# Side-chain swaps in a nanobody against a Vibrio DUF1449 family protein

Target, a DUF1449 family protein from Vibrio (possibly a single domain): SFYSSSFLNQHLSSVFLMVSELVSIPVNFYLSLYISAKLLSPLAPLFDKSKAFAKVDFIGMKAKVHSSEVNSQRGEIIVHHNGSEFLLDARILESDAPIEYGNDVVIVSLNKQKKYYIINQ

Starting nanobody, numbered sequentially along the chain: QVQLQESGGGLVQAGGSLRLSCAVSGSGFRIAYADWYRQAPGKQRELVASLYRNGDTDYADSVKGRFTITRDNAKNTVYLQMNSLKPEDTAVYYCHALVSLRSSPDRLDPYWGQGTQVTVSS

A model of the two together, with the target as the first chain:
């Protein structure tokens, strides 16, 4: 029947349009993410603190605990060097007691892989 | 290999002075930090003075103004000058240093001396 053939063509066209829209949503989303990443890439070196850490030898220098504490899993210290202050990620050994804000410490090693310093009091 | 040897301890009357020496022997190392601890009988070991790589120093409140920590790089020796000694300063004094080998510049390893007795009589 003409109506059956026309109805099938209309439904096939609608399904094609719906599938086309469903595919375009993730394509547009990934394209937007890709474009955003490319626009932000030139700014990445501006925010890379790890390279500044590698150029200054902080080993053996005095630092002050800046976060509420430094423990084996988190913490930050401040080092004053050549008129500048450096905020560094720091940890203590798991066997050591946490060190509270404002205490003086010595920087004893650098974990280059995880980009933090080990400190001791 | 690195070894520490203290000297300069002994008996002194109150008000007197002593200079402790900590000779650091070995080659191929850098001393990045040194300090002195003391332990009186029946008490916990306490930090007395610290000397950081850049020359900064810290002192315990009980010795501030009387004790001075210094270093002679040519002799690889750390000193503790103790003036105006009090009976409360009687303790075994320990030298402690953090060093790196030139082959391992990113890590400091601790070394301790054997201790030297300081006795301050009234």
């Amino acid at each position: 029947s003409f109506y059956s053939s026309s109805f099938l063509n209309q439904h096939l066209s609608s399904v094609f349009l719906m599938v086309s829209e469903l595919v375009s949503i993730p394509v547009n989303f990934y394209l937007s993410l890709y474009i955003s990443a490319k626009l932000l890439s030139p700014l990445a070196p501006l925010f890379d603190k790890s390279k500044a850490f590698a150029k200054v030898d902080f080993i053996g220098m005095k630092a002050k605990v800046h976060s509420s504490e430094v423990n084996s899993q988190r913490g930050e210290i401040i080092v004053h060097h050549n008129g500048s202050e450096f905020l560094l990620d720091a940890r203590i050994l798991e066997s050591d007691a946490p060190i509270e804000y404002g205490n003086d410490v010595v920087i004893v090693s650098l974990n280059k892989q995880k980009k933090y310093y080990i400190i001791n009091q | 290999q690195v070894q520490l040897q203290e000297s300069g301890g002994g008996l002194v009357q109150a008000g007197g002075s002593l200079r402790l020496s900590c000779a650091v022997s070995g080659s191929g190392f850098r001393i990045a930090y040194a300090d002195w601890y003391r332990q009186a009988p029946g008490k916990q070991r306490e930090l007395v003075a610290s000397l950081y790589r850049n020359g900064d120093t810290d002192y315990a409140d009980s010795v501030k103004g009387r004790f001075t920590i210094t270093r002679d790089n040519a002799k690889n020796t750390v000193y503790l000058q103790m003036n105006s000694l009090k009976p409360e300063d009687t303790a075994v004094y320990y030298c402690h240093a953090l060093v790196s080998l030139r082959s391992s510049p990113d890590r400091l390893d601790p070394y301790w001396g054997q201790g030297t007795q300081v006795t301050v009589s009234s």

All structures and binding effects here were computed rather than measured, and they may be mistaken.

## 1. Positions 52 and 58

The first candidate put phenylalanine in place of Tyr52 and tryptophan in place of Asp58, both in CDR2. Tyr52 had rested against the target's Lys62 and Val106, while Asp58 formed a salt bridge with Lys62, near the like-charged Asp104.

Carrying these swaps, the binder was predicted to attach far less firmly than the starting design, which remained the reference. No reliable pose emerged. Losing the salt bridge may have hurt, but the swaps could not be separated.

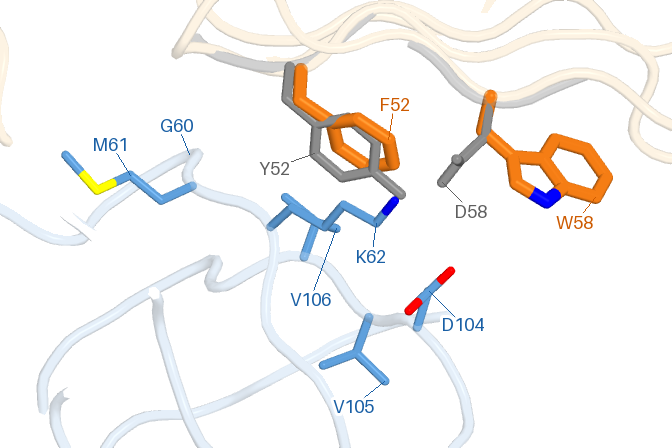
Phenylalanine for Tyr52 and tryptophan for Asp58, laid onto the earlier pose near target Lys62, Asp104 and Val106, with old side chains gray, new ones orange and target residues blue. The close-ups each come from a single predicted structure, whose polar contacts are dashed; the description keeps to bonds found in a majority of the models.

## 2. Positions 53 and 107

Valine went in place of Arg53 in CDR2, and histidine in place of Arg107 in CDR3. Arg53 had made a salt bridge with the target's Asp57, hydrogen-bonded to the backbone at Asp57, Ile59 and Gly60, and touched Met61. Arg107 had leaned on target Ser109.

For this variant, predicted binding strength shrank, and the reference stood. Its placement was uncertain. Valine lacks arginine's charge and reach, a plausible cause, though histidine may have contributed.

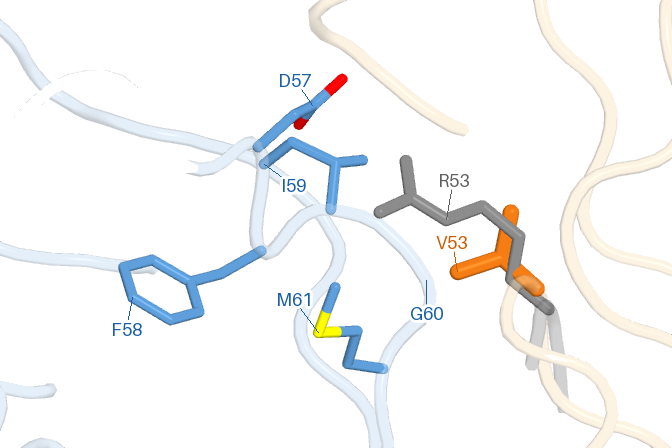
Valine for Arg53 beside target Asp57, Ile59, Gly60 and Met61.

## 3. Positions 58 and 108

This candidate had tyrosine in place of Asp58, the partner of target Lys62, and arginine in place of Leu108. That CDR3 leucine had packed against the target's Ile59 and Val108, pairing backbone to backbone with the latter.

The modelled interface was likely far worse than the reference's, and both swaps were dropped. No dependable pose was found. Either the missing acid or a long, charged side chain against nonpolar residues could have been responsible.

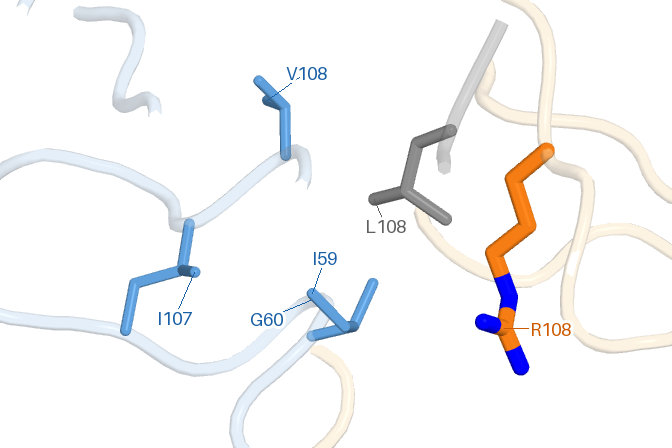
Arginine for Leu108, laid onto the earlier pose near target Ile59 and Val108.

## 4. Position 108

Isoleucine alone went in place of Leu108, beside the target's Ile59 and Val108.

With isoleucine, the binder was expected to hold on far less firmly, so leucine stayed. The complex could not be modelled with confidence. Isoleucine matches leucine in size but branches nearer the backbone, where it may have crowded the pairing with target Val108.

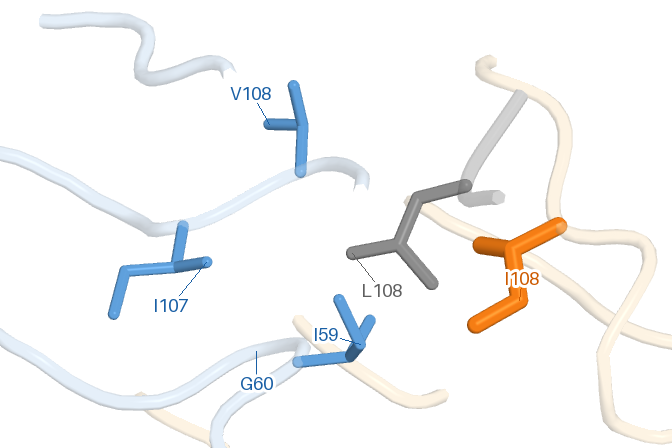
Isoleucine for Leu108, laid onto the earlier pose near target Ile59 and Val108.

## 5. Positions 30 and 52

Asparagine went in place of Arg30, a CDR1 residue salt-bridged to the target's Asp57. Glutamine went in place of Tyr52, whose ring lay against target Lys62 and Val106.

Computed binding strength fell far below the reference, and neither swap was kept. There was no trustworthy pose. A charge pair and an aromatic surface had vanished together, leaving their separate costs unknown.

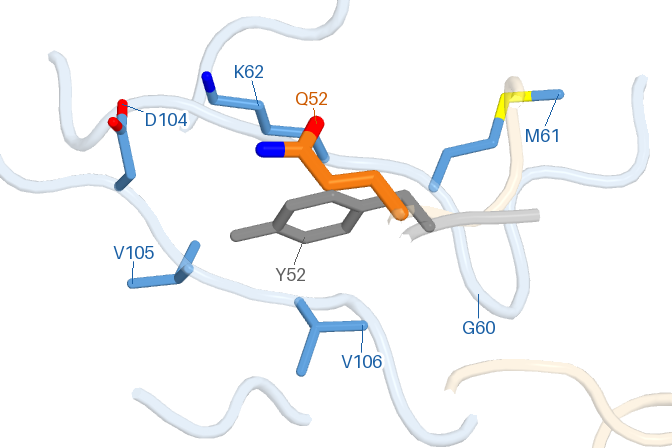
Glutamine for Tyr52, laid onto the earlier pose near target Lys62 and Val106.

## 6. Position 98

Threonine went in place of Leu98, a CDR3 residue that only grazed the target's Val106 and Val108.

The predicted interface was much poorer than the reference's, so Leu98 remained. No convincing pose formed. Such faint contacts did not explain the loss; perhaps leucine also supported the shape of its own loop.

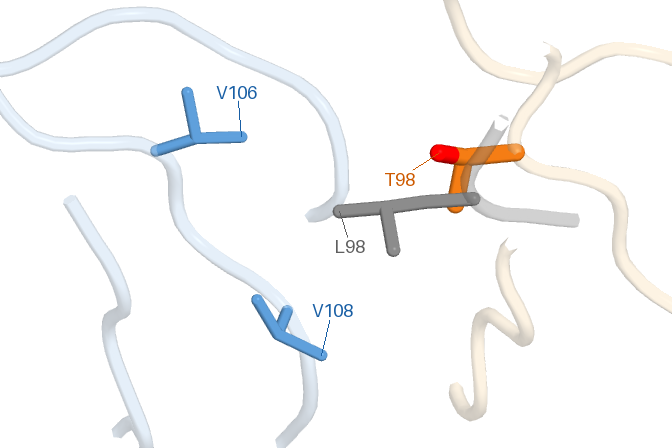
Threonine for Leu98 near target Val106 and Val108.

## 7. Positions 33 and 106

This candidate placed tryptophan in place of Tyr33 in CDR1 and glycine in place of Asp106 in CDR3. Tyr33 had packed against the target's Val106. Asp106 had made a backbone hydrogen bond with target Leu110 and a salt bridge with Lys112.

So altered, the binder was predicted to attach far more weakly, and the reference held. The pose was unresolved. Tryptophan may have been too bulky, or glycine may have loosened the loop while removing its salt bridge.

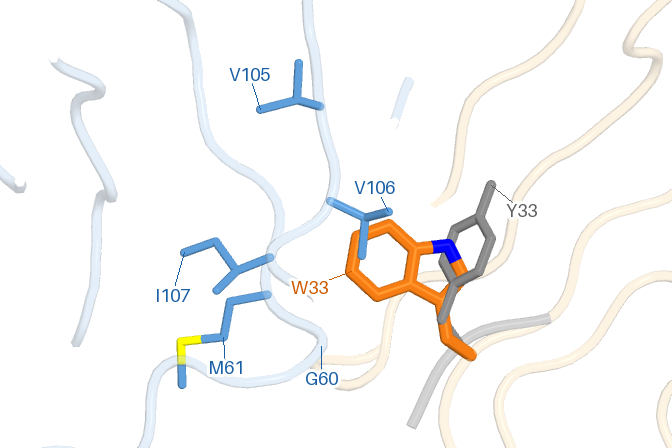
Tryptophan for Tyr33, laid onto the earlier pose near target Gly60 and Val106.

## 8. Position 33

Serine went in place of Tyr33, the ring resting on the target's Val106.

For the serine variant, expected binding strength dropped sharply, and the swap was discarded. No reliable arrangement appeared. Serine was probably too short to cover the valine.

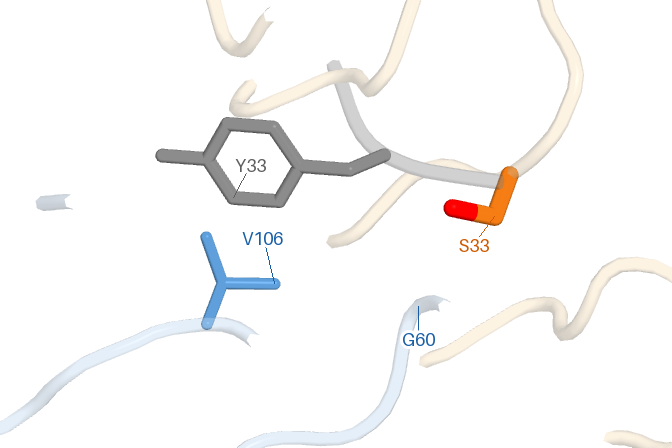
Serine for Tyr33 near target Gly60 and Val106.

## 9. Positions 33 and 104

Lysine went in place of Tyr33, over the target's Val106, and asparagine in place of Ser104, a CDR3 residue with no consistent target contact.

The modelled interface was likely better than the reference's, and this candidate became the new reference with both swaps. Lys33 still packed against Val106, and Asn104 made no lasting contact. The binder's Asn54 now touched target Met61, and its Asp56 touched Lys62. Lysine's long, flexible stem may have covered the valine while letting CDR2 settle closer, though neither swap was tested alone.

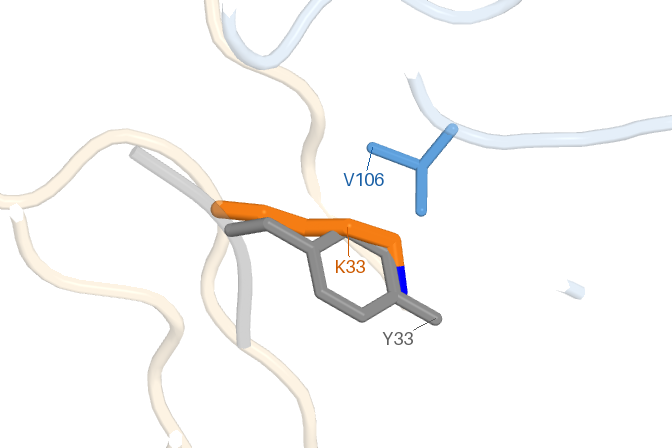
Lysine for Tyr33 beside target Val106.

## 10. Positions 56 and 98

Methionine went in place of Asp56, which lay against the target's Lys62, and valine in place of Leu98, which now packed against target Val106.

Carrying the pair, the binder was predicted to attach less firmly, and both were set aside. Met56 still touched Lys62, but Val98 had no steady contact. The binder's Asn54 gained a hydrogen bond to the Lys62 backbone, while Leu108 lost its backbone bond to target Val108. Shortening residue 98 may have unsettled CDR3, although removing the acid at 56 could also have mattered.

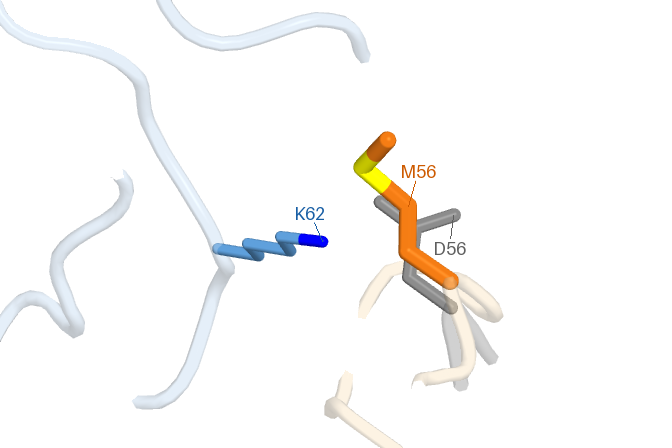
Methionine for Asp56 beside target Lys62.

## 11. Position 53

Glycine went in place of Arg53, which had engaged the target's Asp57, Ile59 and Gly60.

Predicted binding strength declined, so arginine stayed. Only the backbone hydrogen bond with Gly60 survived. The side chain's salt bridge, hydrogen bonds and packing therefore seemed to add a grip that the main chain could not supply.

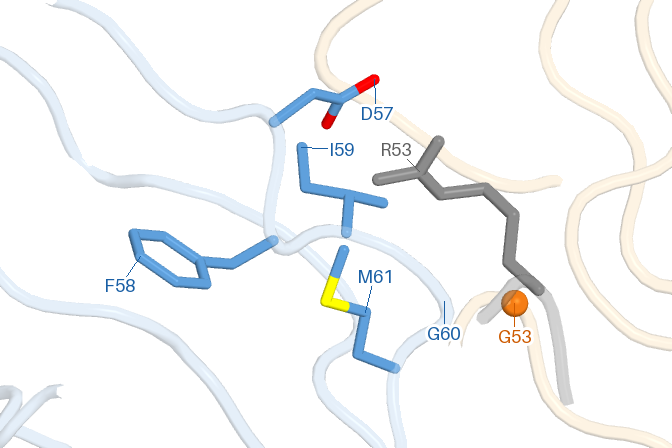
Glycine for Arg53 beside target Asp57, Ile59 and Gly60.

## 12. Positions 33 and 106

Tyrosine returned in place of Lys33, over the target's Val106. Glutamate went in place of Asp106, which had bonded to target Leu110 and Lys112.

The computed interface was likely worse than the reference's, and neither swap was adopted. Tyr33 packed against Val106, and the binder's Tyr52 gained contact with target Met61. Glu106 kept the Lys112 salt bridge but lost the backbone bond to Leu110. Either the restored ring or the longer acid might have disturbed the fit.

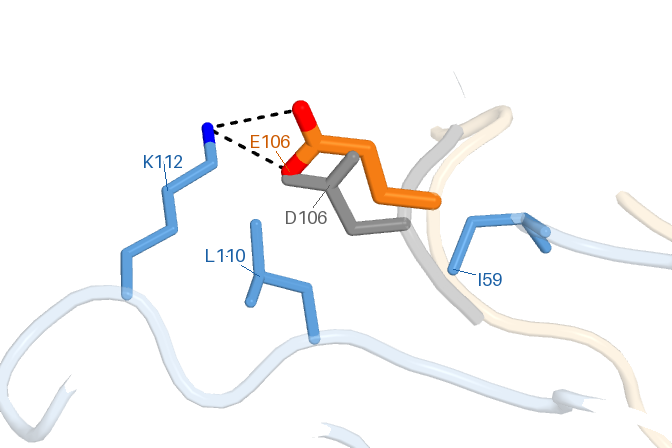
Glutamate for Asp106 near target Leu110 and Lys112.

## 13. Position 108

Serine went in place of Leu108, which had packed against the target's Ile59 and Val108 and paired with the Val108 backbone.

With serine, the binder was predicted to attach far more firmly, making this candidate the reference. Ser108 kept the backbone pairing and added a side-chain hydrogen bond to the Val108 backbone. The binder's Ala32 now packed against target Ile59, and Asp106 against Lys112. A small hydroxyl-bearing residue apparently let the loops approach the target strand more closely, consistent with isoleucine's poor showing here.

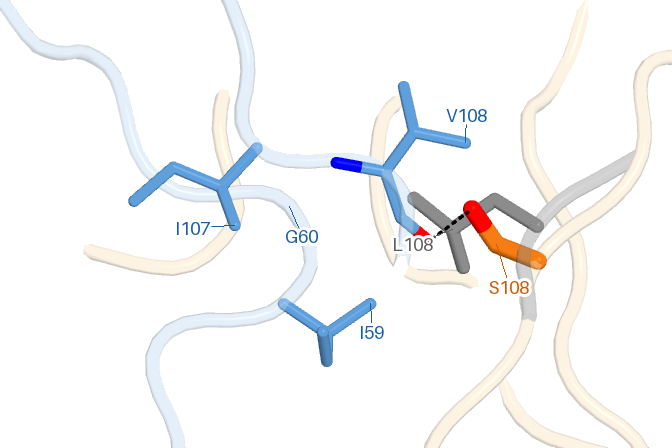
Serine for Leu108 beside target Ile59 and Val108.

## 14. Position 32

Leucine went in place of Ala32, the CDR1 residue against the target's Ile59.

For this variant, expected binding strength stayed about level, and the reference was retained. The pose shifted, bringing Leu32 onto target Val108. The binder's Asp106 gained a hydrogen bond to Ser109 and contact with Ile118, and Ser108 packed against Val108. Meanwhile Arg30 lost its salt bridge to target Asp57, Arg53 stopped packing there, and Lys33 left Val106. Gains and losses appeared to cancel.

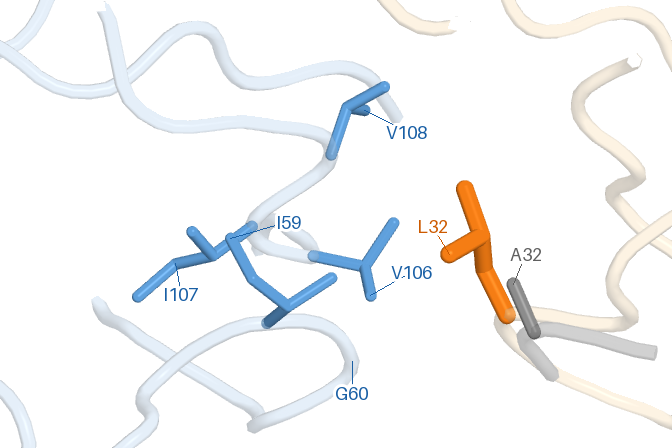
Leucine for Ala32 near target Ile59 and Val108, with the old binder laid onto the new pose.

## 15. Position 52

Isoleucine went in place of Tyr52, which spanned the target's Lys62 and Val106.

The modelled interface was likely far worse than the reference's, so tyrosine stayed. No credible pose resulted. Hydrophobicity alone seemed insufficient. Since the phenylalanine and glutamine candidates also fared badly, both ring and hydroxyl may matter, though each of those carried a second swap.

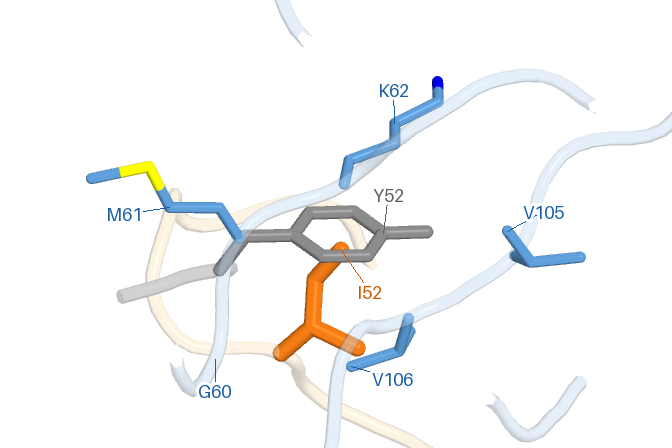
Isoleucine for Tyr52 near target Lys62 and Val106.

## 16. Position 98

Phenylalanine went in place of Leu98, which touched the target's Val106.

Carrying phenylalanine, the binder was predicted to attach about as firmly, and the reference was unchanged. Phe98 reached target Val108 and Asn120 instead, while the binder's Ala32 lost contact with Ile59. Set beside the threonine and valine candidates, this suggested that the position needed a sizeable nonpolar side chain.

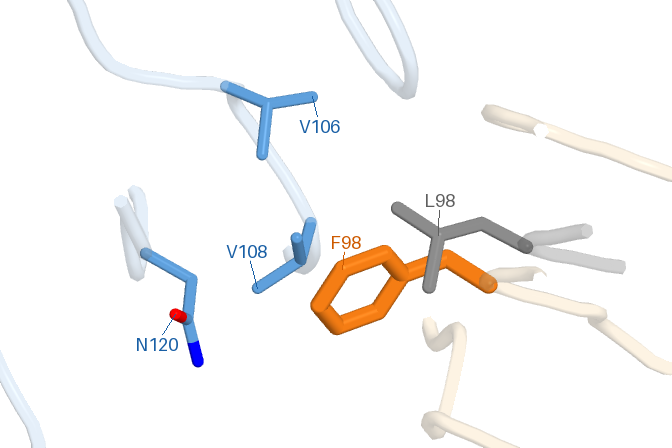
Phenylalanine for Leu98 near target Val106, Val108 and Asn120.

## 17. Position 56

Arginine went in place of Asp56, next to the target's Lys62.

Computed binding strength fell steeply, and aspartate was retained. The binder could not be placed reliably. Repulsion between arginine and Lys62 was a likely cause, as neutral methionine had at least preserved that contact.

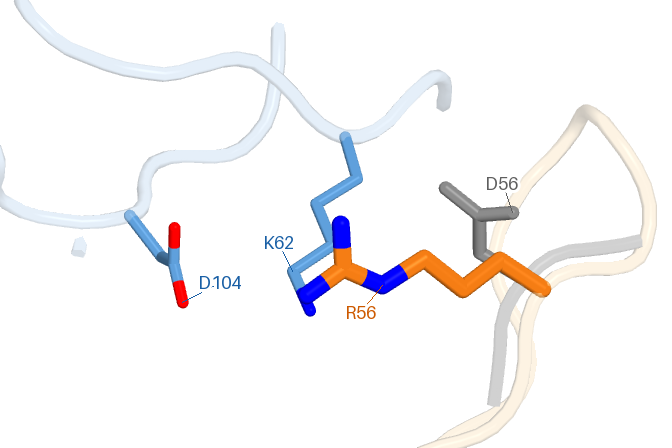
Arginine for Asp56, laid onto the earlier pose near target Lys62 and Asp104.

## 18. Position 106

Glutamate alone went in place of Asp106, which packed against the target's Leu110 and Lys112, with a backbone bond to the former and a salt bridge to the latter.

The predicted interface was about equal to the reference's, so aspartate stayed. Glu106 preserved all these contacts, suggesting that either acid fitted. That hinted that restoring Tyr33 had caused the loss in candidate 12, although Ser108 had arrived since.

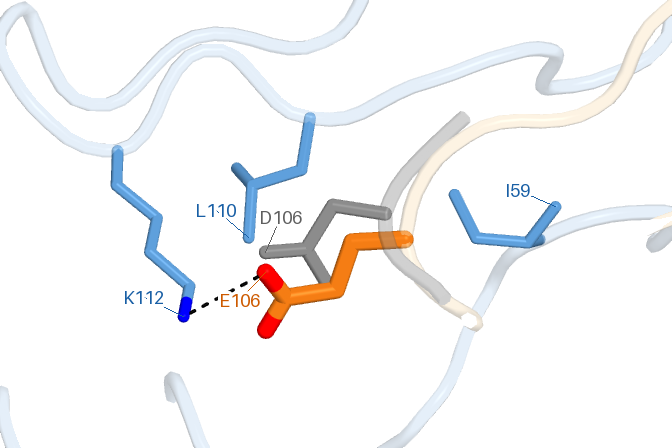
Glutamate for Asp106 beside target Leu110 and Lys112.

## The best design and the target's preferences

Candidate 13 was best overall, carrying lysine in place of Tyr33, asparagine in place of Ser104 and serine in place of Leu108. Its interface was modelled with confidence, and it was predicted to bind far better than the starting design.

Final sequence: QVQLQESGGGLVQAGGSLRLSCAVSGSGFRIAKADWYRQAPGKQRELVASLYRNGDTDYADSVKGRFTITRDNAKNTVYLQMNSLKPEDTAVYYCHALVSLRSNPDRSDPYWGQGTQVTVSS

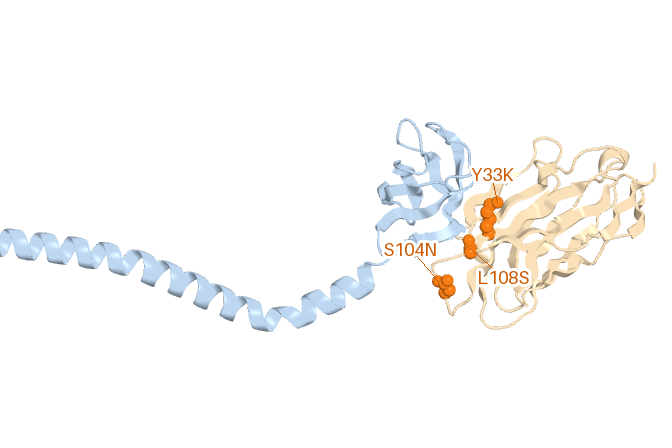
The final complex, with the target pale blue, the binder pale orange and the side chains changed from the start as orange spheres.

The predictions favored backbone hydrogen bonds to the target's Gly60, Val108 and Leu110, made by binder positions 53, 108 and 106. At 108, small, polar serine did best, with Ala32 covering target Ile59. Around target Val106, they favored Tyr52, a long side chain at 33 (lysine in the best design), and leucine or phenylalanine at 98.

The favored designs also matched the surrounding charges: Arg30 and Arg53 faced target Asp57, Asp56 and Asp58 lay by Lys62, and either acid at 106 met Lys112. Support for Arg30 and Asp58 came only from contacts and paired swaps.

The predictions argued against isoleucine at binder positions 52 or 108, serine at 33, threonine at 98, removing the Arg53 side chain, and placing a positive charge at 56 beside the target's Lys62.